# Mutating a minibinder against a Burkholderiaceae ASCH domain

The target is an ASCH domain-containing protein from Burkholderiaceae. Its binding site comprises an exposed β-strand, neighboring strands and loops, and parts of nearby helices. All structures and binding effects described here were computed, and none were measured.

Target sequence: MKRGTCSLAWSWDFDGESIPAAGDIQIVLDRHGRPALVLRVTEVHIVPFDCVGAEFAASEGEGDLSLMHWRTEHWRFFTDECSRIGRVADISMPLICERFEVLYTLMPIQRSERLLTGY

Starting binder, 94 residues: HIPTPEELKQRAINKPKKKSIQKIVDATKEYIEYSNLTGDDAPTEATKQKLLRKIDRRIRTAKKNGVPIPEKKAPPGMMNVPDASILYIKVPQN

In silico complex, binder last:
């Protein structure tokens, strides 16, 4: 069960944005850009990729929660992000690792045309 | 301190963005407050849907108007939300 997430510190610098801080509110959007979750950040740590431990990897809610599985999937993910910003993935690349609490799981938004079907 | 012309220009650019972000924050706080109510005070599903549509509408309006809100693709495993992204809400300074 996932209670954490991470992002590439270099991306925040490239995009000219401030990294997350404890107390921040985050809205998770689904693939259609609709709100799905509301989170509150509880901890933020900057950790090199190769220093992420098994406890944090399990907190991200992987199906197979092994650290090796986490590293394989996240290496691929962050390699793609490095390419976007003109960087080369490296085992010491700094990650912004967050822990959060889920404040709410948002309900799917219903369309008004469905209300006309005689509910 | 007497603001420079560049500082005054930047304040004028930032003020509408601050309002748009604050509207998203306010709608989100309202949803949370009502969803915390229990018992006889608990909101109906219709009320929760109305509040959710308000959040969605304010996010969409901010994007339509070019308000920059950090949004990053989430790594795998984000709470069973496939292809998730995260909208990072910060209230901008003046």
């Amino acid at each position: 069960m996932k209670r954490g997430t991470c992002s590439l510190a270099w991306s925040w610098d490239f995009d000219g944005e401030s990294i997350p801080a404890a107390g921040d509110i985050q809205i998770v959007l689904d693939r259609h850009g609709r709100p799905a979750l509301v989170l509150r950040v509880t901890e933020v740590h900057i950790v090199p990729f190769d220093c992420v431990g098994a406890e944090f990897a399990a907190s991200e809610g992987e199906g197979d929660l092994s650290l090796m599985h986490w590293r394989t999937e996240h290496w691929r993910f962050f390699t793609d992000e490095c390419s976007r910003i003109g960087r080369v993935a490296d085992i010491s690349m700094p990650l912004i690792c967050e822990r959060f609490e889920v404040l709410y799981t948002l309900m799917p938004i219903q369309r008004s045309e469905r209300l006309l079907t005689g509910y | 301190h007497i603001p420079t012309p560049e500082e005054l220009k930047q304040r004028a650019i930032n003020k509408p963005k601050k309002k748009s972000i604050q509207k998203i924050v306010d709608a989100t706080k309202e949803y949370i407050e009502y969803s915390n109510l229990t018992g006889d005070d608990a909101p109906t599903e219709a009320t929760k849907q109305k509040l959710l549509r308000k959040i969605d509408r304010r996010i969409r309006t901010a994007k339509k108007n070019g308000v920059p809100i950090p949004e990053k693709k989430a790594p795998p495993g984000m709470m069973n939300v496939p292809d998730a992204s995260i909208l990072y809400i910060k209230v901008p300074q003046n």

In the starting model, the binder's second strand, S85 to I89, paired with target I25 to L29. The preceding loop lay across target F77, V28 and L37, and two binder helices met the surface around target P35 and Y104. Each mutation below was made in the binder and compared with the working design, the best one up to that point.

## Design 1: K72→R

K72, in the binder's first strand, lay against target W12 and formed salt bridges with D15 and E17, close to the like-charged R84. K72→R made predicted binding no different. Arginine kept these contacts and added a hydrogen bond to target S11. Either positive side chain apparently suited the acidic patch, and lysine stayed.

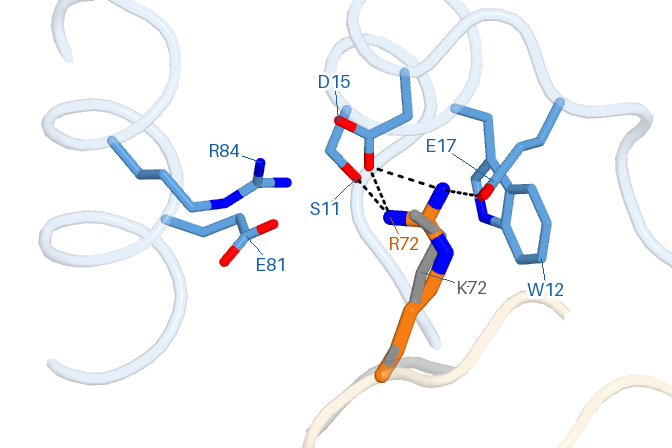
K72→R near target S11, W12, D15 and E17, with the old side chain in gray, the new one in orange and target residues in blue. These views use one predicted model apiece and draw its polar contacts as dashes; the text goes by what most predictions agree on, which may be fewer bonds.

## Design 2: L52→F

L52, in the second helix, touched target P35, L106 and I109. Predicted binding under L52→F was preserved. The ring also reached target M107 and P108, but contacts shifted elsewhere, including loss of the backbone hydrogen bond between binder I89 and target I25. Gains and losses may have canceled, and leucine was retained.

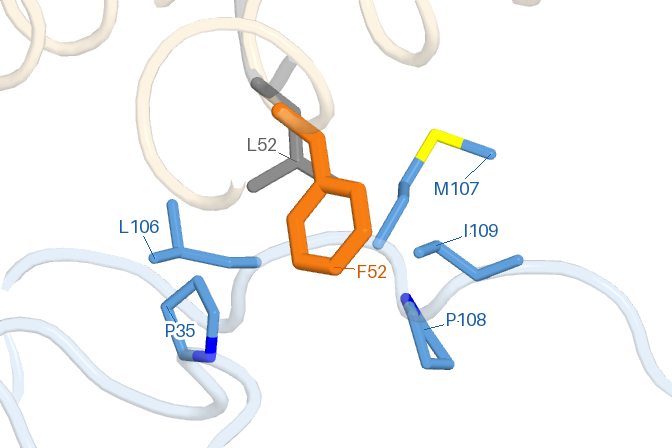
L52→F beside target P35 and L106 to I109.

## Design 3: R60→Y

R60, also in the second helix, only grazed target H32, G33 and R34. The short version for R60→Y: likely no change in binding. Tyrosine found no lasting partner, suggesting that this position contributed little. The mutation was dropped.

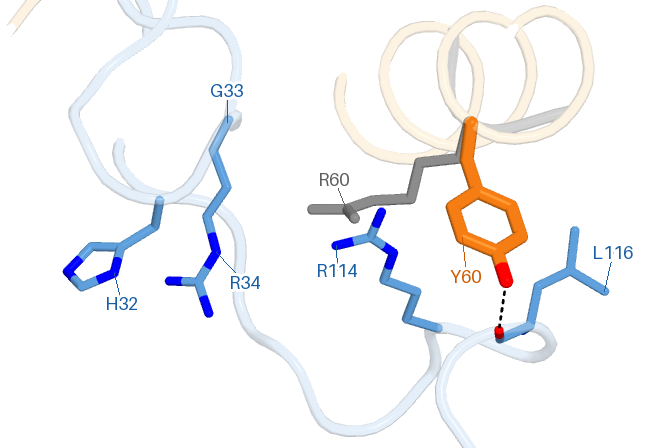
R60→Y near target H32, G33 and R34.

## Design 4: L87→D

L87, central in the second strand, met target I27 through both a backbone hydrogen bond and its side chain. Due to L87→D, the predicted interaction was severely undermined, and the binder could no longer be placed with confidence. Aspartate forms strands poorly, and a charge is costly to bury beside isoleucine; either could explain the result. Leucine stayed.

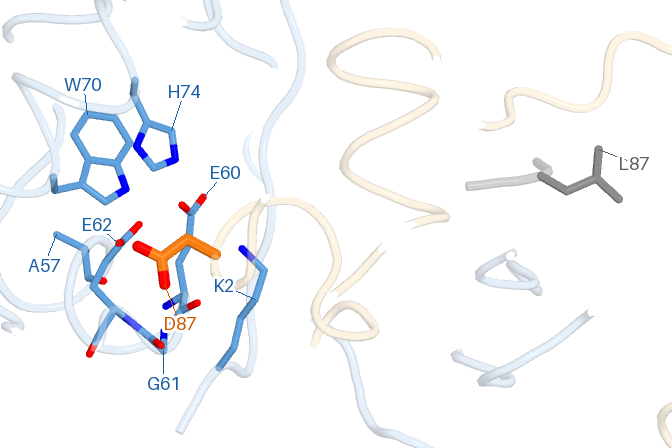
L87→D, with the variant laid onto the earlier design's pose and target E60, E62, W70 and H74 among the residues drawn.

## Design 5: I89→L

I89, at the end of that strand, made a backbone hydrogen bond to target I25 and touched I27. I89→L made predicted binding stronger. Leucine kept both contacts and also lay against I25, while target E17 exchanged its salt bridge with binder K72 for one with K17. Branching farther from the backbone probably fitted the two target isoleucines better. This became the working design.

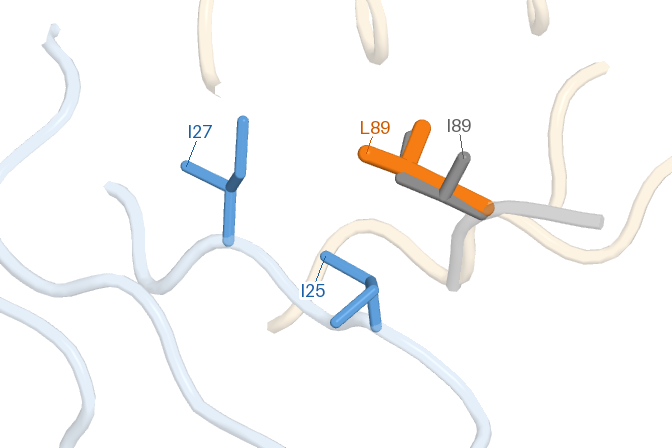
I89→L beside target I25 and I27.

## Design 6: P70→V

P70, in the first strand, rested against target E17. Modelled binding under P70→V was improved. Valine touched target W12 as well, and nearby binder K72 gained a hydrogen bond to S11 and lost its close approach to R84. Valine suits strands and offers a nonpolar surface to tryptophan, both plausible reasons for the gain. The working design now carried P70→V/I89→L.

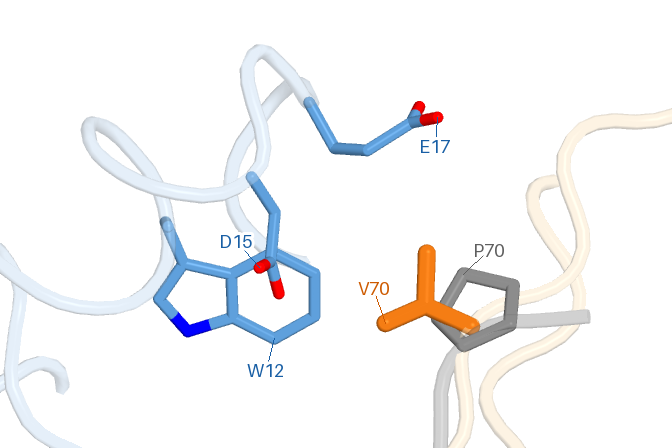
P70→V near target W12, D15 and E17.

## Design 7: S85→T

S85 began the second strand with a backbone hydrogen bond to target L29. The short version for S85→T: binding likely unchanged. Threonine kept the bond and added no contact, as might be expected where the backbone does the work. Serine was retained.

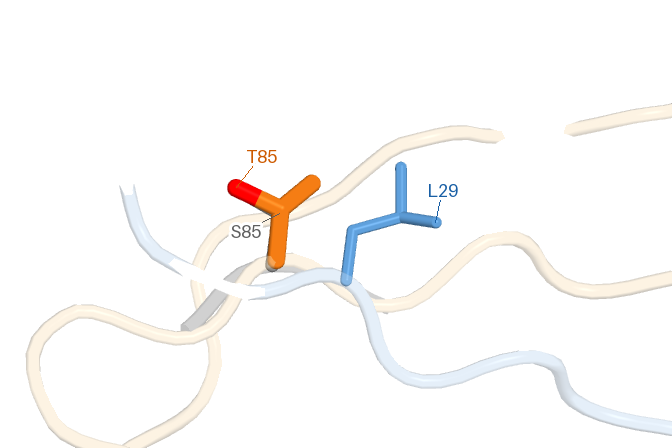
S85→T beside target L29.

## Design 8: L87→I

In the working design, L87's only steady link to the target was its backbone hydrogen bond with I27. Due to L87→I, the computed interaction was greatly weakened. The bond survived and isoleucine touched target L29, while binder T28 lost contact with I27 and K72 lost its bond to S11. These changes hardly explain so large an effect, although branching next to the backbone may have fitted poorly here. The mutation was discarded.

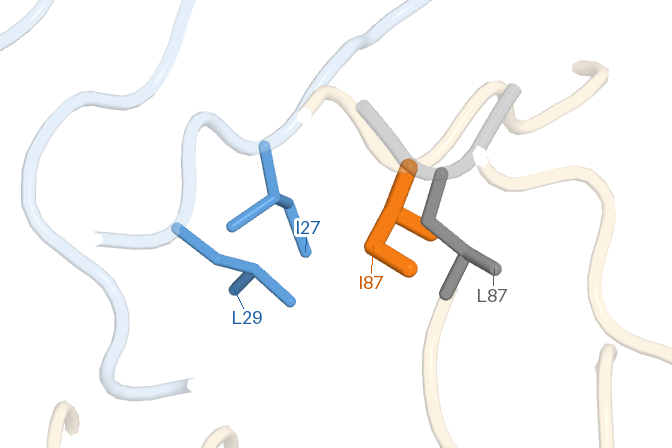
L87→I beside target I27 and L29.

## Design 9: L87→M

The same leucine, bonded through its backbone to target I27, was changed to methionine. L87→M made no appreciable difference to predicted binding. Methionine kept the bond and laid its side chain against I27. A flexible, unbranched nonpolar chain seemed an adequate substitute, but leucine stayed.

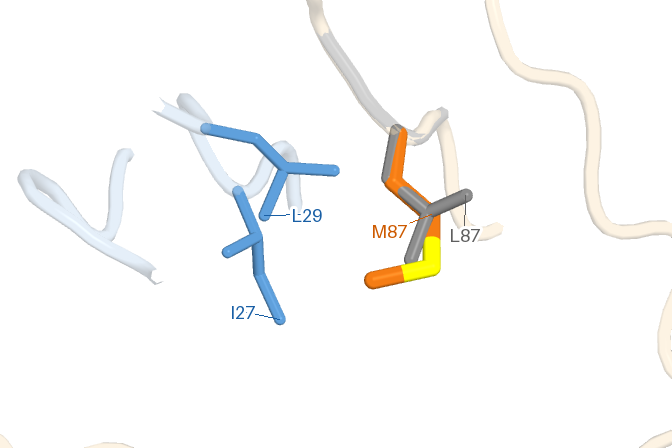
L87→M beside target I27 and L29.

## Design 10: L87→Y

Tyrosine was next placed at this position opposite target I27. Predicted binding under L87→Y was maintained. The backbone bond persisted, and the ring touched both I27 and L29. Neither bulk nor contact with L29 was therefore likely to explain isoleucine's result. Leucine, methionine and tyrosine are all uncharged and lack a branch at the β-carbon, which may be what this position required. The working design was unchanged.

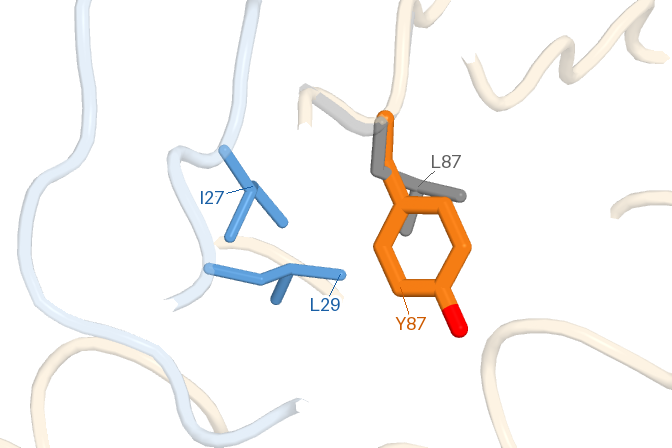
L87→Y beside target I27 and L29.

## Design 11: K73→S

K73, in the first strand, leaned against target F77. The short version for K73→S: probably no change in binding. Serine still touched F77, so the contact seemed to need neither lysine's length nor its charge. The mutation was not carried forward.

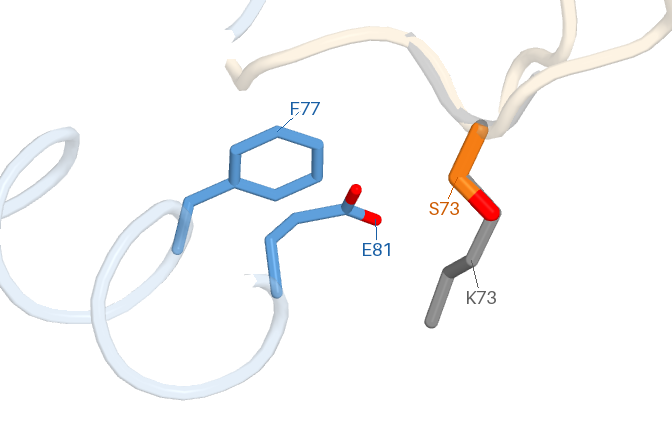
K73→S near target F77 and E81.

## Design 12: G77→D

G77, in the loop between the binder's strands, had no consistent target partner. Due to G77→D, the predicted interaction was undermined. Aspartate just brushed target E60, and binder L52 lost contact with P35. Repulsion between the acidic groups, or loss of glycine's backbone freedom, may have been responsible. Glycine stayed.

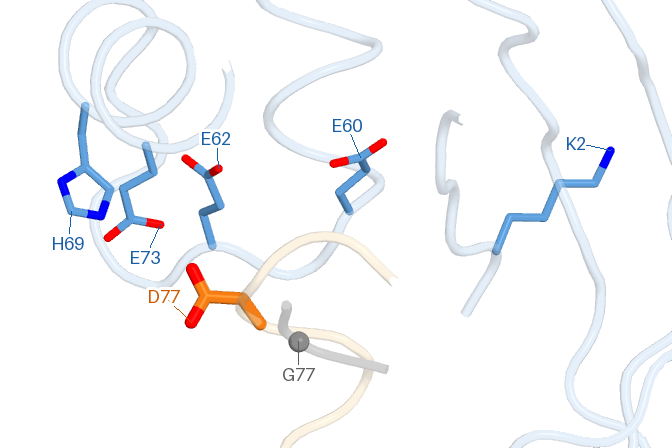
G77→D near target E60, E62 and E73.

## Design 13: V91→T

V91, just beyond the second strand, touched target G23 and D24 and hydrogen-bonded to D24 through its backbone. V91→T left predicted binding about the same. Threonine kept the bond but lost the side-chain contacts, implying that they mattered little. Valine was retained.

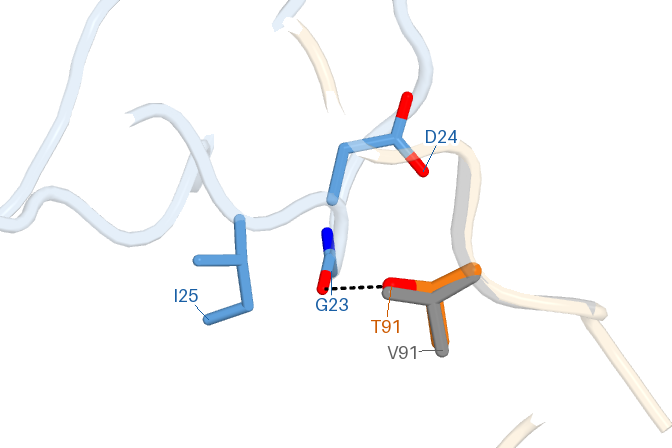
V91→T near target G23, D24 and I25.

## Design 14: V25→P

Binder V25, in the first helix, sat against target I25. Predicted binding under V25→P was severely impaired. Proline made no lasting target contact, the binder shifted, and helix residues T28 and I32 parted from target I27 and Y104, respectively. Proline lacks the amide hydrogen needed within a helix and probably distorted this one. The mutation was discarded.

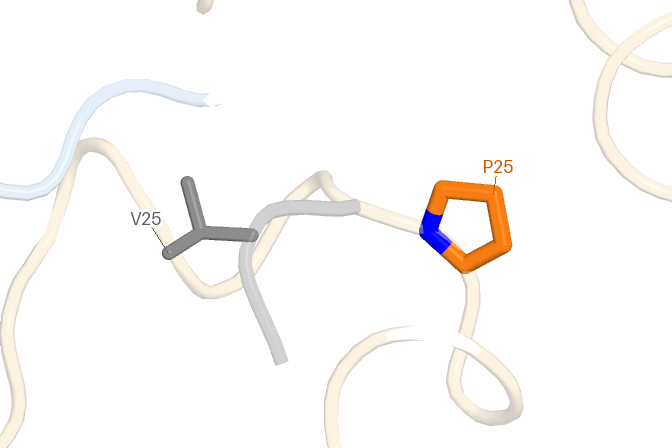
V25→P, with the old binder laid onto the new pose and no target residue close enough to be drawn.

## Design 15: L52→F in the P70→V/I89→L background

L52 now touched target R34 and P35, a different setting from that at the start. The short version for L52→F: binding likely unaltered. The ring kept both contacts and added target G33, while binder Y31 reached R34. The position apparently had room for a larger nonpolar group without benefiting from it, so leucine stayed.

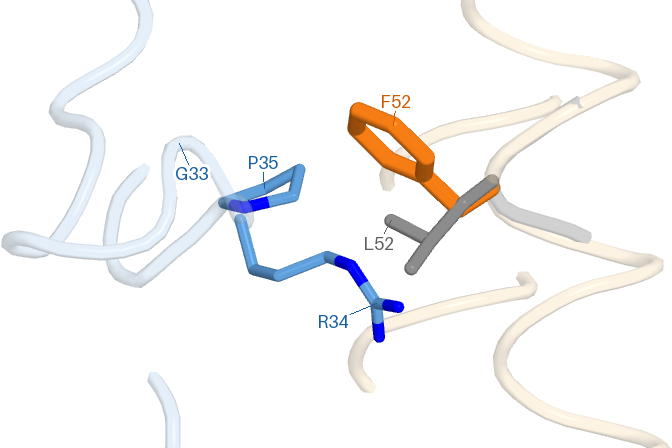
L52→F beside target G33, R34 and P35.

## Design 16: T28→E

Binder T28, in the first helix, contacted target I27, P35 and V38. The predicted interaction was undisturbed by T28→E. Glutamate kept I27 and P35 but lost V38. Its methylene groups may have covered the nonpolar surface while its charge stayed exposed. Threonine was retained.

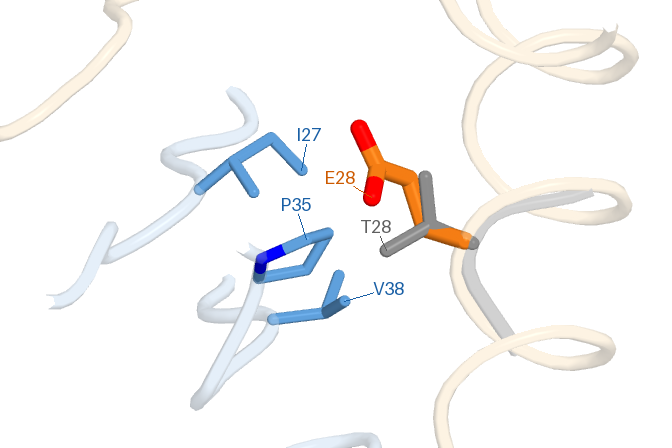
T28→E beside target I27, P35 and V38.

## The resulting design

The best design overall was P70→V/I89→L. It had a confidently modelled interface and was predicted to bind far better than the starting binder.

Final sequence: HIPTPEELKQRAINKPKKKSIQKIVDATKEYIEYSNLTGDDAPTEATKQKLLRKIDRRIRTAKKNGVPIVEKKAPPGMMNVPDASILYLKVPQN

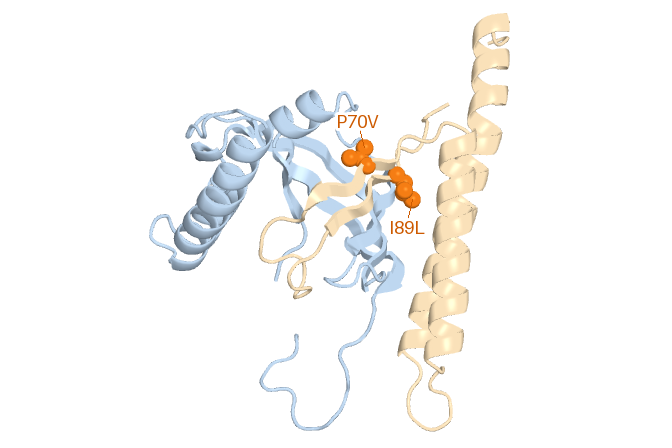
The whole final complex, with the target in pale blue, the binder in pale orange and the side chains that differ from the start as orange spheres.

## What this target wants from a binder

The predictions favored a binder strand whose positions 85, 87 and 89 paired with the backbone of target L29, I27 and I25. Leucine was preferred to isoleucine at 89. Position 87 accepted leucine, methionine or tyrosine, while 85 and 91 tolerated threonine.

Near target W12, the models favored valine over proline at binder position 70 and accepted lysine or arginine at 72, facing D15. Binder positions 25, 28, 32 and 52 brought the helices against a largely nonpolar surface, including target I25, I27, P35 and Y104. Other modelled contacts went untested by mutation: binder P75 and P76 on target F77, M78 and M79 on F100, Y88 on W12, and the salt bridge from D83 to R31.

The predictions argued against aspartate or isoleucine at binder position 87, proline at helical position 25, and aspartate in place of G77. Extra contacts alone did not ensure better predicted binding; the gains came from modest nonpolar substitutions in the binder's strands.